Substitutions in a minibinder for an LTD domain-containing protein

An arginine on one strand of the target, an LTD domain-containing protein, lends its long, positively charged side chain to the site studied here. The site also includes a lysine, several tyrosines and a stretch of small residues where a loop runs into a strand. The binder was a helical miniprotein of 68 residues. Every structure and binding effect described below was computed, and none was measured.

Target sequence: MTIAVGGSLVAAAPAQAAPAVMITKVYYDSPGSDKGSNSSLNAEYVRLTNKRSTVINLKGWYVRDKAGYTYKFTSDYRVGAGTSIIIHTGKGTNRGTQRYWGRSWYVWNNTGDTAYLRNSSGSLVDSCTWRSRGSGYTYC

Starting binder sequence: DDDDDDEDSAELMAEYVAIWTKFSTAALLRLLSFYRRLAARSRSGMSREEREALQLLQRMLSKRGVAV

Predicted structure:
């Protein structure tokens, strides 16, 4: 929030504000031995958090991996101030903050990947990268 | 497994506290209204995390002296 007096001598370079919506967690390596089941697919997820104190409508926004697999919010989807939503990889019924990609296989690579969040104009809003097999999830 | 769900939910509530503590009371009241509309539309389908978040929000408003 504090603006650094950083100047661009031709244009001021204000302090970079946090994105309105951030990728705050990716659970990329579902636990357990039940690989490929819908339950296991749904243990893999991306968490998005609305950082503003106002509602944000995500219509037209999308999440994408390095390979180009895309989850897009194709209709109005309003996310409450300071709240998070979860995009599960597998099948399910969208309810409240719980969204379902509906895939039949995993998206997020355990040994490294990048999640990209883009707005309805296609502009990059946030990204989150992991490069090794850690605990199966990463905070961003 | 229920234990894993509880751990994820507690983590999420901690994140909400960190964010919501910085909100004005007016902003929290608008957020309460948003959560109440969610509950009305999907009461039986509201997730455990969503129910916990609503309860947390009510407690935070109560600590500010707001009856909810």
């Amino acid at each position: 929030m504090t603006i650094a007096v950083g100047g661009s001598l031709v244009a001021a370079a204000p302090a970079q504000a946090a994105p309105a919506v951030m990728i705050t967690k990716v659970y990329y390596d579902s636990p357990g031995s039940d690989k490929g089941s819908n339950s296991s697919l749904n243990a893999e997820y991306v968490r998005l958090t609305n950082k503003r104190s106002t509602v944000i409508n995500l219509k037209g926004w999308y999440v994408r991996d390095k390979a180009g697999y895309t989850y897009k919010f194709t209709s109005d989807y309003r996310v409450g101030a300071g709240t998070s939503i979860i995009i599960h990889t597998g099948k399910g019924t969208n309810r409240g903050t719980q969204r379902y990609w509906g895939r039949s296989w995993y998206v997020w690579n355990n040994t490294g990947d990048t999640a990209y969040l883009r707005n309805s104009s296609g502009s990059l809003v946030d990204s989150c990268t992991w490069r090794s097999r850690g605990s199966g999830y990463t905070y961003c | 497994d229920d234990d894993d769900d509880d751990e994820d939910s507690a983590e999420l509530m901690a994140e909400y506290v960190a964010i919501w503590t910085k909100f004005s009371t007016a902003a929290l009241l608008r957020l309460l209204s948003f959560y109440r509309r969610l509950a009305a539309r999907s009461r039986s389908g509201m997730s455990r995390e969503e129910r916990e978040a609503l309860q947390l929000l009510q407690r935070m408003l109560s600590k500010r002296g707001v009856a909810v």

In the starting model, the binder's first helix set D8 and E11 against the target's K25 and R47. Binder residues Y16, I19, W20, F23, L31, F34 and Y35 gathered around the target's R78 to S84 segment, and E50 in the third helix reached the target's G96 and T97. Each mutant was made from the current lead, initially this design, and compared with it.

Mutant 1. E11Q decreased predicted affinity. In the binder's first helix, E11 had formed salt bridges with the target's K25 and R47, while lying against Y139 and hydrogen bonding to it. The glutamine version could not be placed reliably on the target. Glutamine keeps the size and polarity of glutamate but lacks its charge, so the lost ion pairs were the likely cause. The starting design remained the lead.

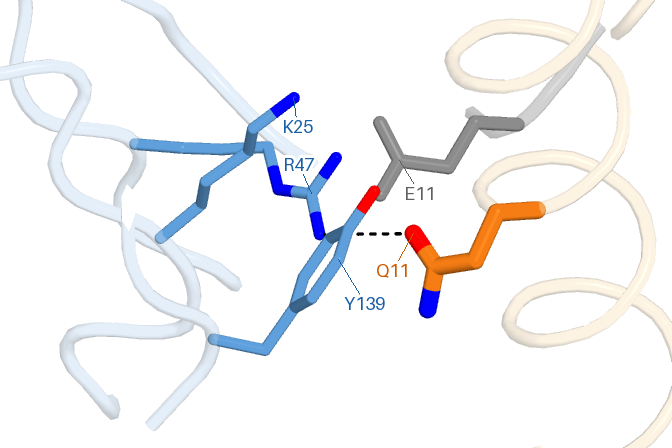
E11Q near the target's K25, R47 and Y139, with the old side chain in gray, the new one in orange and target residues in blue. Only one of the repeated predictions is pictured each time, with dashes for its possible hydrogen bonds; the text goes by what most predictions agree on, which may be fewer bonds.

Mutant 2. With S47A, predicted affinity rose, and the mutant became the current lead. This binder loop position only grazed the target's Q98 as serine, and grazed R95 and Q98 as alanine. Elsewhere, binder L38 came to rest against target G96, while E11 lost its hydrogen bond to Y139. Removing the hydroxyl may have let the loop settle differently, but such faint contacts did not clearly explain the gain.

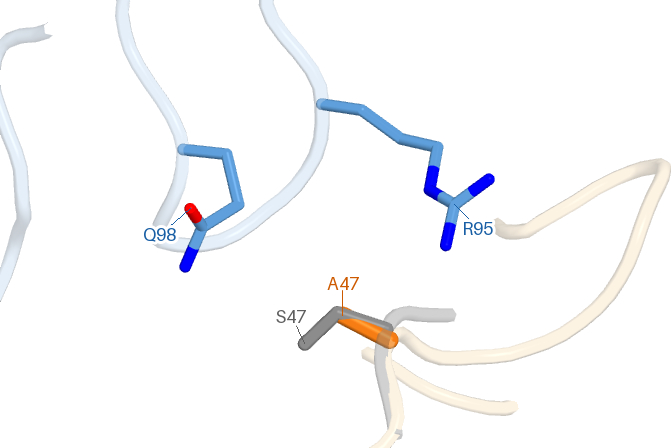
S47A beside the target's R95 and Q98.

Mutant 3. L12I underperformed in silico and was dropped. The leucine, in the binder's first helix, had leaned against the target's R47, whose long side chain offers some nonpolar surface. No dependable binding mode emerged with isoleucine. It branches closer to the backbone and favors helices somewhat less, which may have mattered in this background, though the contacts could not establish that.

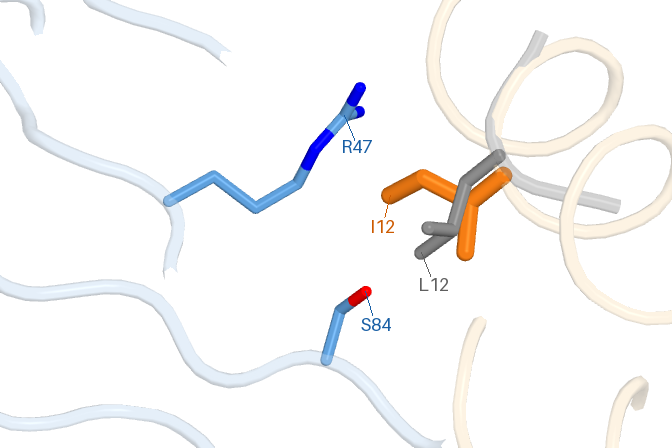
L12I with the target's R47 and S84.

Mutant 4. The pair D8E and E49Q was predicted to stabilize the complex, and both were carried forward. In the binder's first helix, D8 had made a salt bridge with the target's K25. The longer glutamate instead lay against Y27 and Y45 and hydrogen bonded to Y45. In the third helix, E49 had no lasting target contact, and Q49 only brushed the target's I86 and Q98. Binder E15 also gained a hydrogen bond to target S84. The extra reach at position 8 was a plausible contributor, but neither substitution was tested alone.

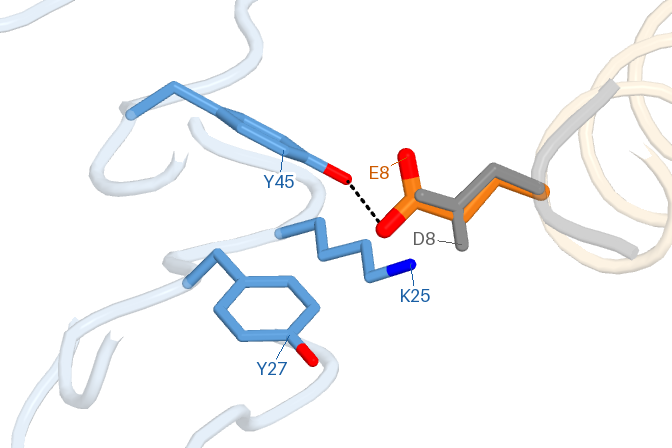
D8E among the target's K25, Y27 and Y45.

Mutant 5. E11Y ranked far lower than the current lead. The glutamate had still been bridging the target's K25 and R47 and touching Y139, whereas the tyrosine mutant had no well-defined position on the target. An aromatic ring can pair with cationic side chains, but here it apparently could not stand in for a carboxylate. E11 was kept.

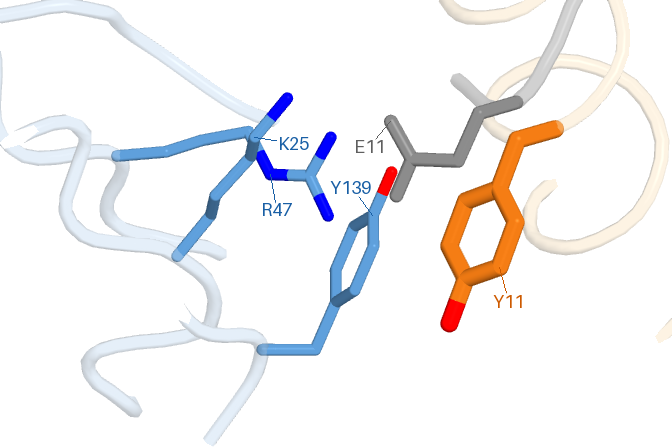
E11Y next to the target's K25, R47 and Y139.

Mutant 6. When E11A was combined with E15Y, predicted affinity fell sharply. These glutamates sat one turn apart on the binder's first helix, and both had formed salt bridges with the target's R47. E11 had also engaged K25 and Y139, and E15 had hydrogen bonded to S84. Without them the model settled on no trustworthy arrangement. Stripping both acidic partners from the arginine was a likely reason, although the cost could not be divided between the substitutions. Neither was kept.

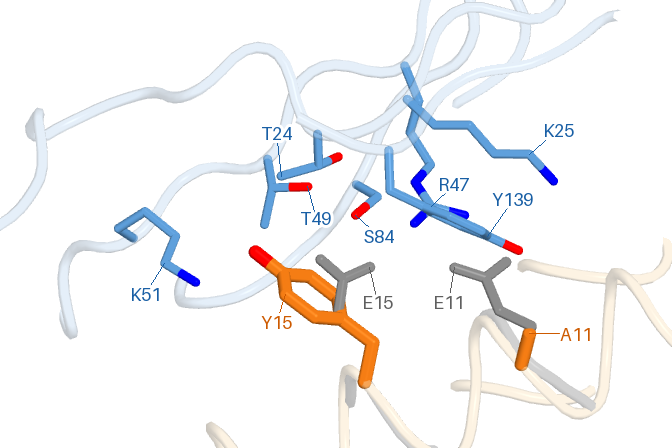
E11A and E15Y laid onto the earlier design's pose, near target residues including K25, R47, S84 and Y139.

Mutant 7. W20M was predicted to destabilize the complex greatly and was set aside. From the binder's first helix, W20 had covered the target's G82 and hydrogen bonded to its backbone. With methionine, the placement of the binder became uncertain. Glycine leaves the main chain accessible to a flat ring, and tryptophan adds an NH donor. Methionine has neither feature, which probably accounted for the loss.

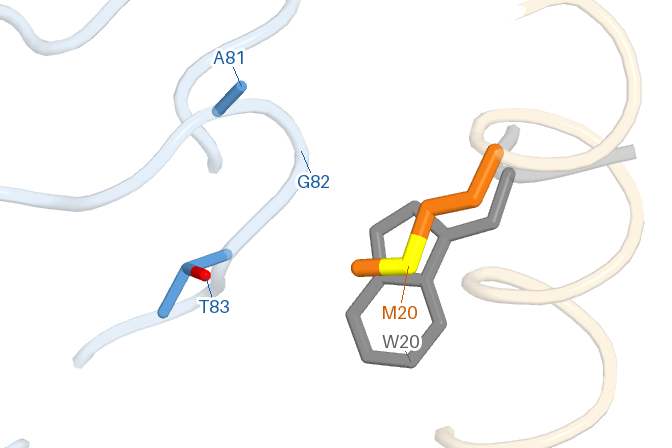
W20M against the target's A81, G82 and T83.

Mutant 8. D4N together with W20M also ranked far lower, leaving the lead unchanged. D4, in the binder's acidic N-terminal tail, had no persistent contact with the target, while W20 had supplied the ring contact and hydrogen bond at target G82. Again no reliable complex was modelled. Since W20M alone had produced a large drop, this showed only that D4N did not rescue it.

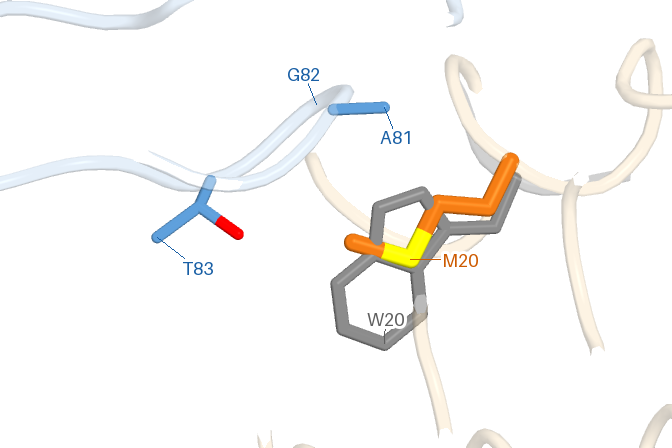
The W20M substitution of this double mutant, with the target's A81, G82 and T83.

Mutant 9. F34Y increased predicted affinity by a large margin and became the current lead. In the binder's second helix, the phenylalanine had rested on the target's R78, V79 and G80. Tyrosine stayed on V79 and G80, exchanged R78 for T83, and formed a hydrogen bond to the G80 backbone. The added hydroxyl appeared to satisfy an exposed main-chain group while the ring went on covering the loop.

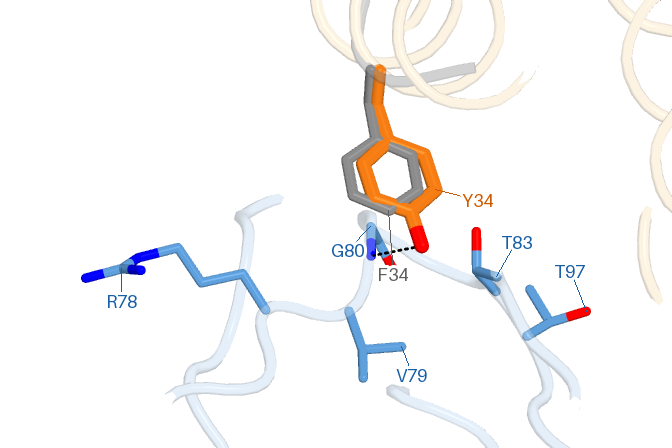
F34Y with the target's R78, V79, G80, T83 and T97.

Mutant 10. For E11P, predicted affinity decreased steeply. In the current lead, binder E11 had a salt bridge to the target's R47 and lay against Y139. Proline retained only a faint touch on Y139, and a new hydrogen bond from binder W20 to the target's A81 backbone did not compensate. Proline may have distorted the first helix, but the feature common to all replacements at this position was the missing negative charge. The glutamate stayed.

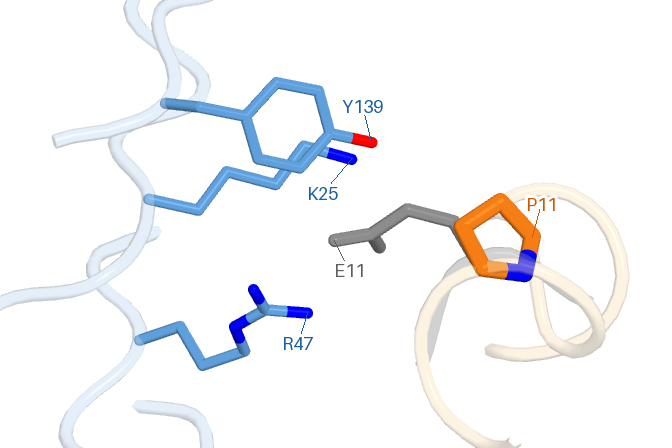
E11P near the target's K25, R47 and Y139.

Mutant 11. F23S with L38Y underperformed severely in silico, and both were discarded. F23, in the loop after the binder's first helix, had spanned the target's R52, S53, A81 and G82. L38, in the second helix, had only skimmed target G96 and T97. The double mutant yielded no convincing bound arrangement. Serine is too small to cover two stretches of the target as the ring did, but crowding by the new tyrosine could also have contributed.

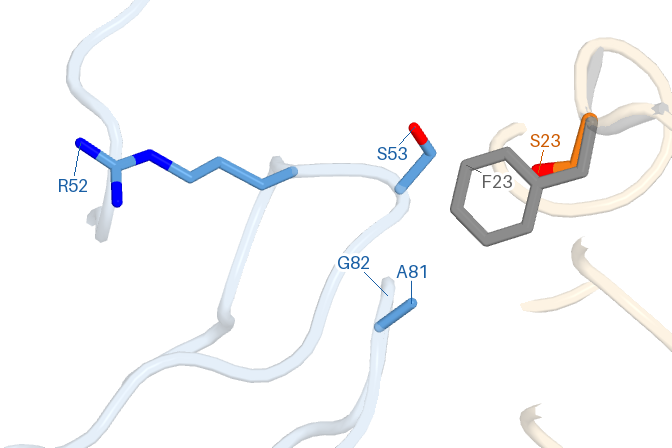
F23S laid onto the earlier design's pose, with the target's R52, S53, A81 and G82.

Mutant 12. Predicted affinity fell a long way with Y35T, which was not retained. From the binder's second helix, Y35 had hydrogen bonded to the target's T83. The threonine mutant could not be positioned with confidence. Threonine also carries a hydroxyl, but holds it much nearer the backbone, probably too far from T83. Losing the ring may have loosened the binder's own packing as well.

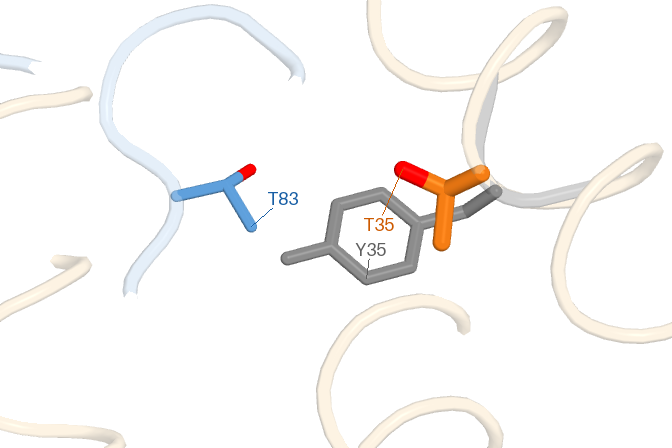
Y35T laid onto the earlier design's pose, beside the target's T83.

Mutant 13. D4I outperformed the current lead in silico and replaced it. Neither aspartate nor isoleucine at this tail position held a contact with the target. The new interactions lay elsewhere: binder D2 hydrogen bonded to target Y100, and binder A47 and Q49 met target Q98, through packing and a hydrogen bond respectively. Removing one charge from a run of acidic residues may have repositioned the tail, but any such effect was indirect.

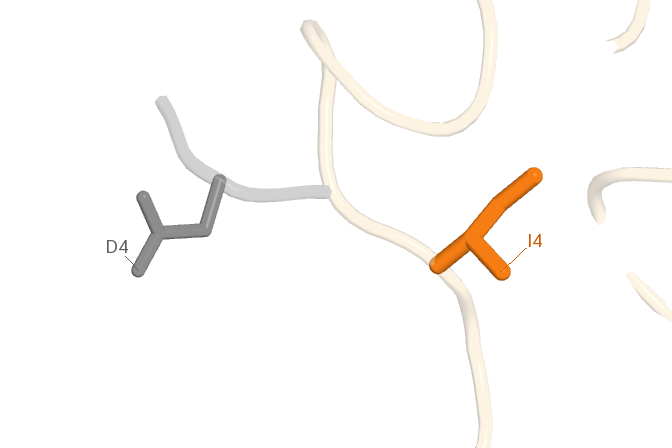
D4I with the old binder laid onto the new pose, and no target residue close enough to be drawn.

Mutant 14. Y16A left predicted affinity about the same, so the lead did not change. In the binder's first helix, Y16 had lain over the target's T83 and S84 and hydrogen bonded to the S84 backbone. Alanine kept none of this, and binder F23 also lost touch with target R52 and G82. Meanwhile, binder D3 took over the hydrogen bond to target Y100 from D2, formed a salt bridge with R95 and contacted Q98. The tail may have offset the losses, or the tyrosine may have contributed less than its contacts suggested.

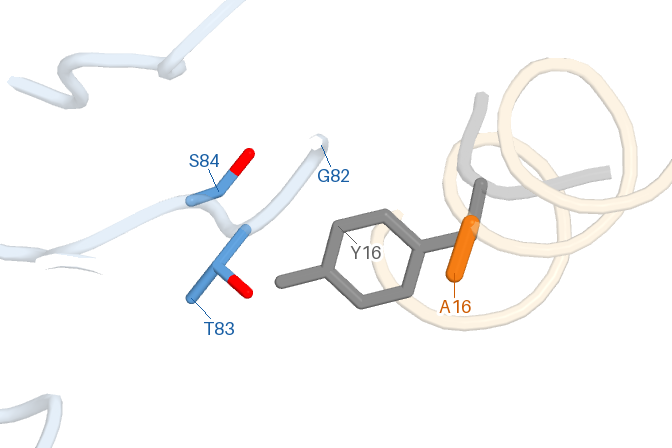
Y16A with the target's G82, T83 and S84.

Mutant 15. The reversion Y34F ranked lower, and the tyrosine was retained. Without its hydroxyl, the binder's ring lost the hydrogen bond to the target's G80 backbone and the contact with T83, returning to R78, V79 and G80. The contacts of binder F23 with target R52 and binder A47 with target Q98 also disappeared. This agreed with mutant 9 and supported the inference that the hydroxyl helped anchor the second helix.

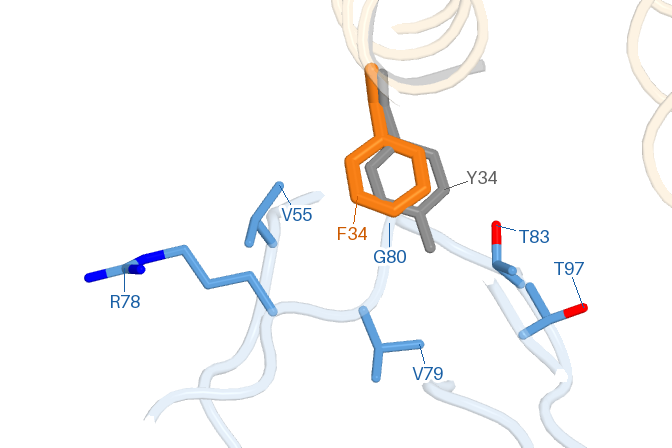
Y34F among target residues including R78, V79, G80 and T83.

Mutant 16. L12I, made in this later background, ranked about level with the current lead and was not adopted. Isoleucine leaned on the target's R47 just as leucine had. Binder D3 again displaced D2 at target Y100 and engaged R95 and Q98, while binder W20 lost its hydrogen bond to target G82 and F23 lost contact with R52. Set beside mutant 3, this suggested that the cost of isoleucine depended on the rest of the interface. It offered no advantage in either setting.

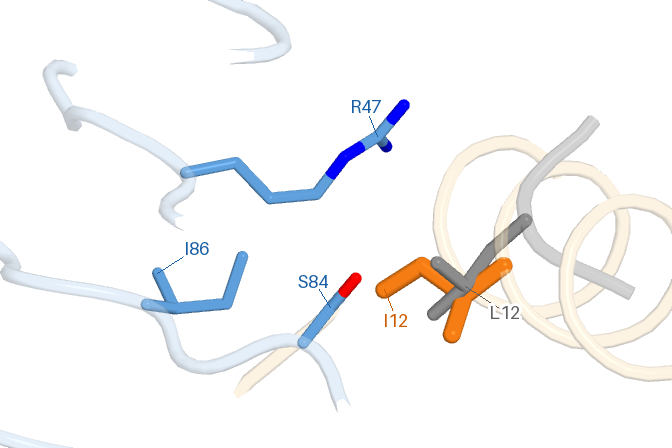
L12I beside the target's R47, S84 and I86.

The best design overall was mutant 13, which carried D4I, D8E, F34Y, S47A and E49Q. It ranked far higher than the starting design, and its interface was predicted with confidence.

Final binder sequence: DDDIDDEESAELMAEYVAIWTKFSTAALLRLLSYYRRLAARSRSGMARQEREALQLLQRMLSKRGVAV

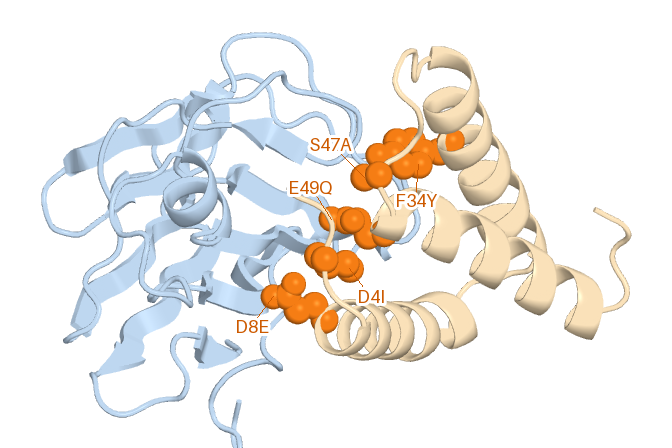
The whole final complex, with the target in pale blue, the binder in pale orange and the side chains that differ from the start as orange spheres.

Against this target, the predictions favored an acidic helix face opposite K25 and R47. Binder E11 was the clearest requirement, since glutamine, tyrosine and proline each lowered predicted affinity. In the final model, E15 shared R47 with it, L12 leaned on that arginine, and E8 reached K25 and Y45, though the glutamates at 8 and 15 were never tested singly.

Over the target's V79 to T83 segment, the predictions favored aromatic side chains able to hydrogen bond: binder W20 at the G82 backbone, Y34 at the G80 backbone and Y35 at T83. The ring of F23 also seemed worth keeping, on the evidence of a double mutant, whereas Y16 could be trimmed with little predicted change. At the margins, the models favored isoleucine at binder position 4 and alanine at 47, for reasons the contacts left unclear. The changes to avoid, by these predictions, were removing the charge at position 11, giving up the ring at 20 or 35, and dropping the hydroxyl at 34.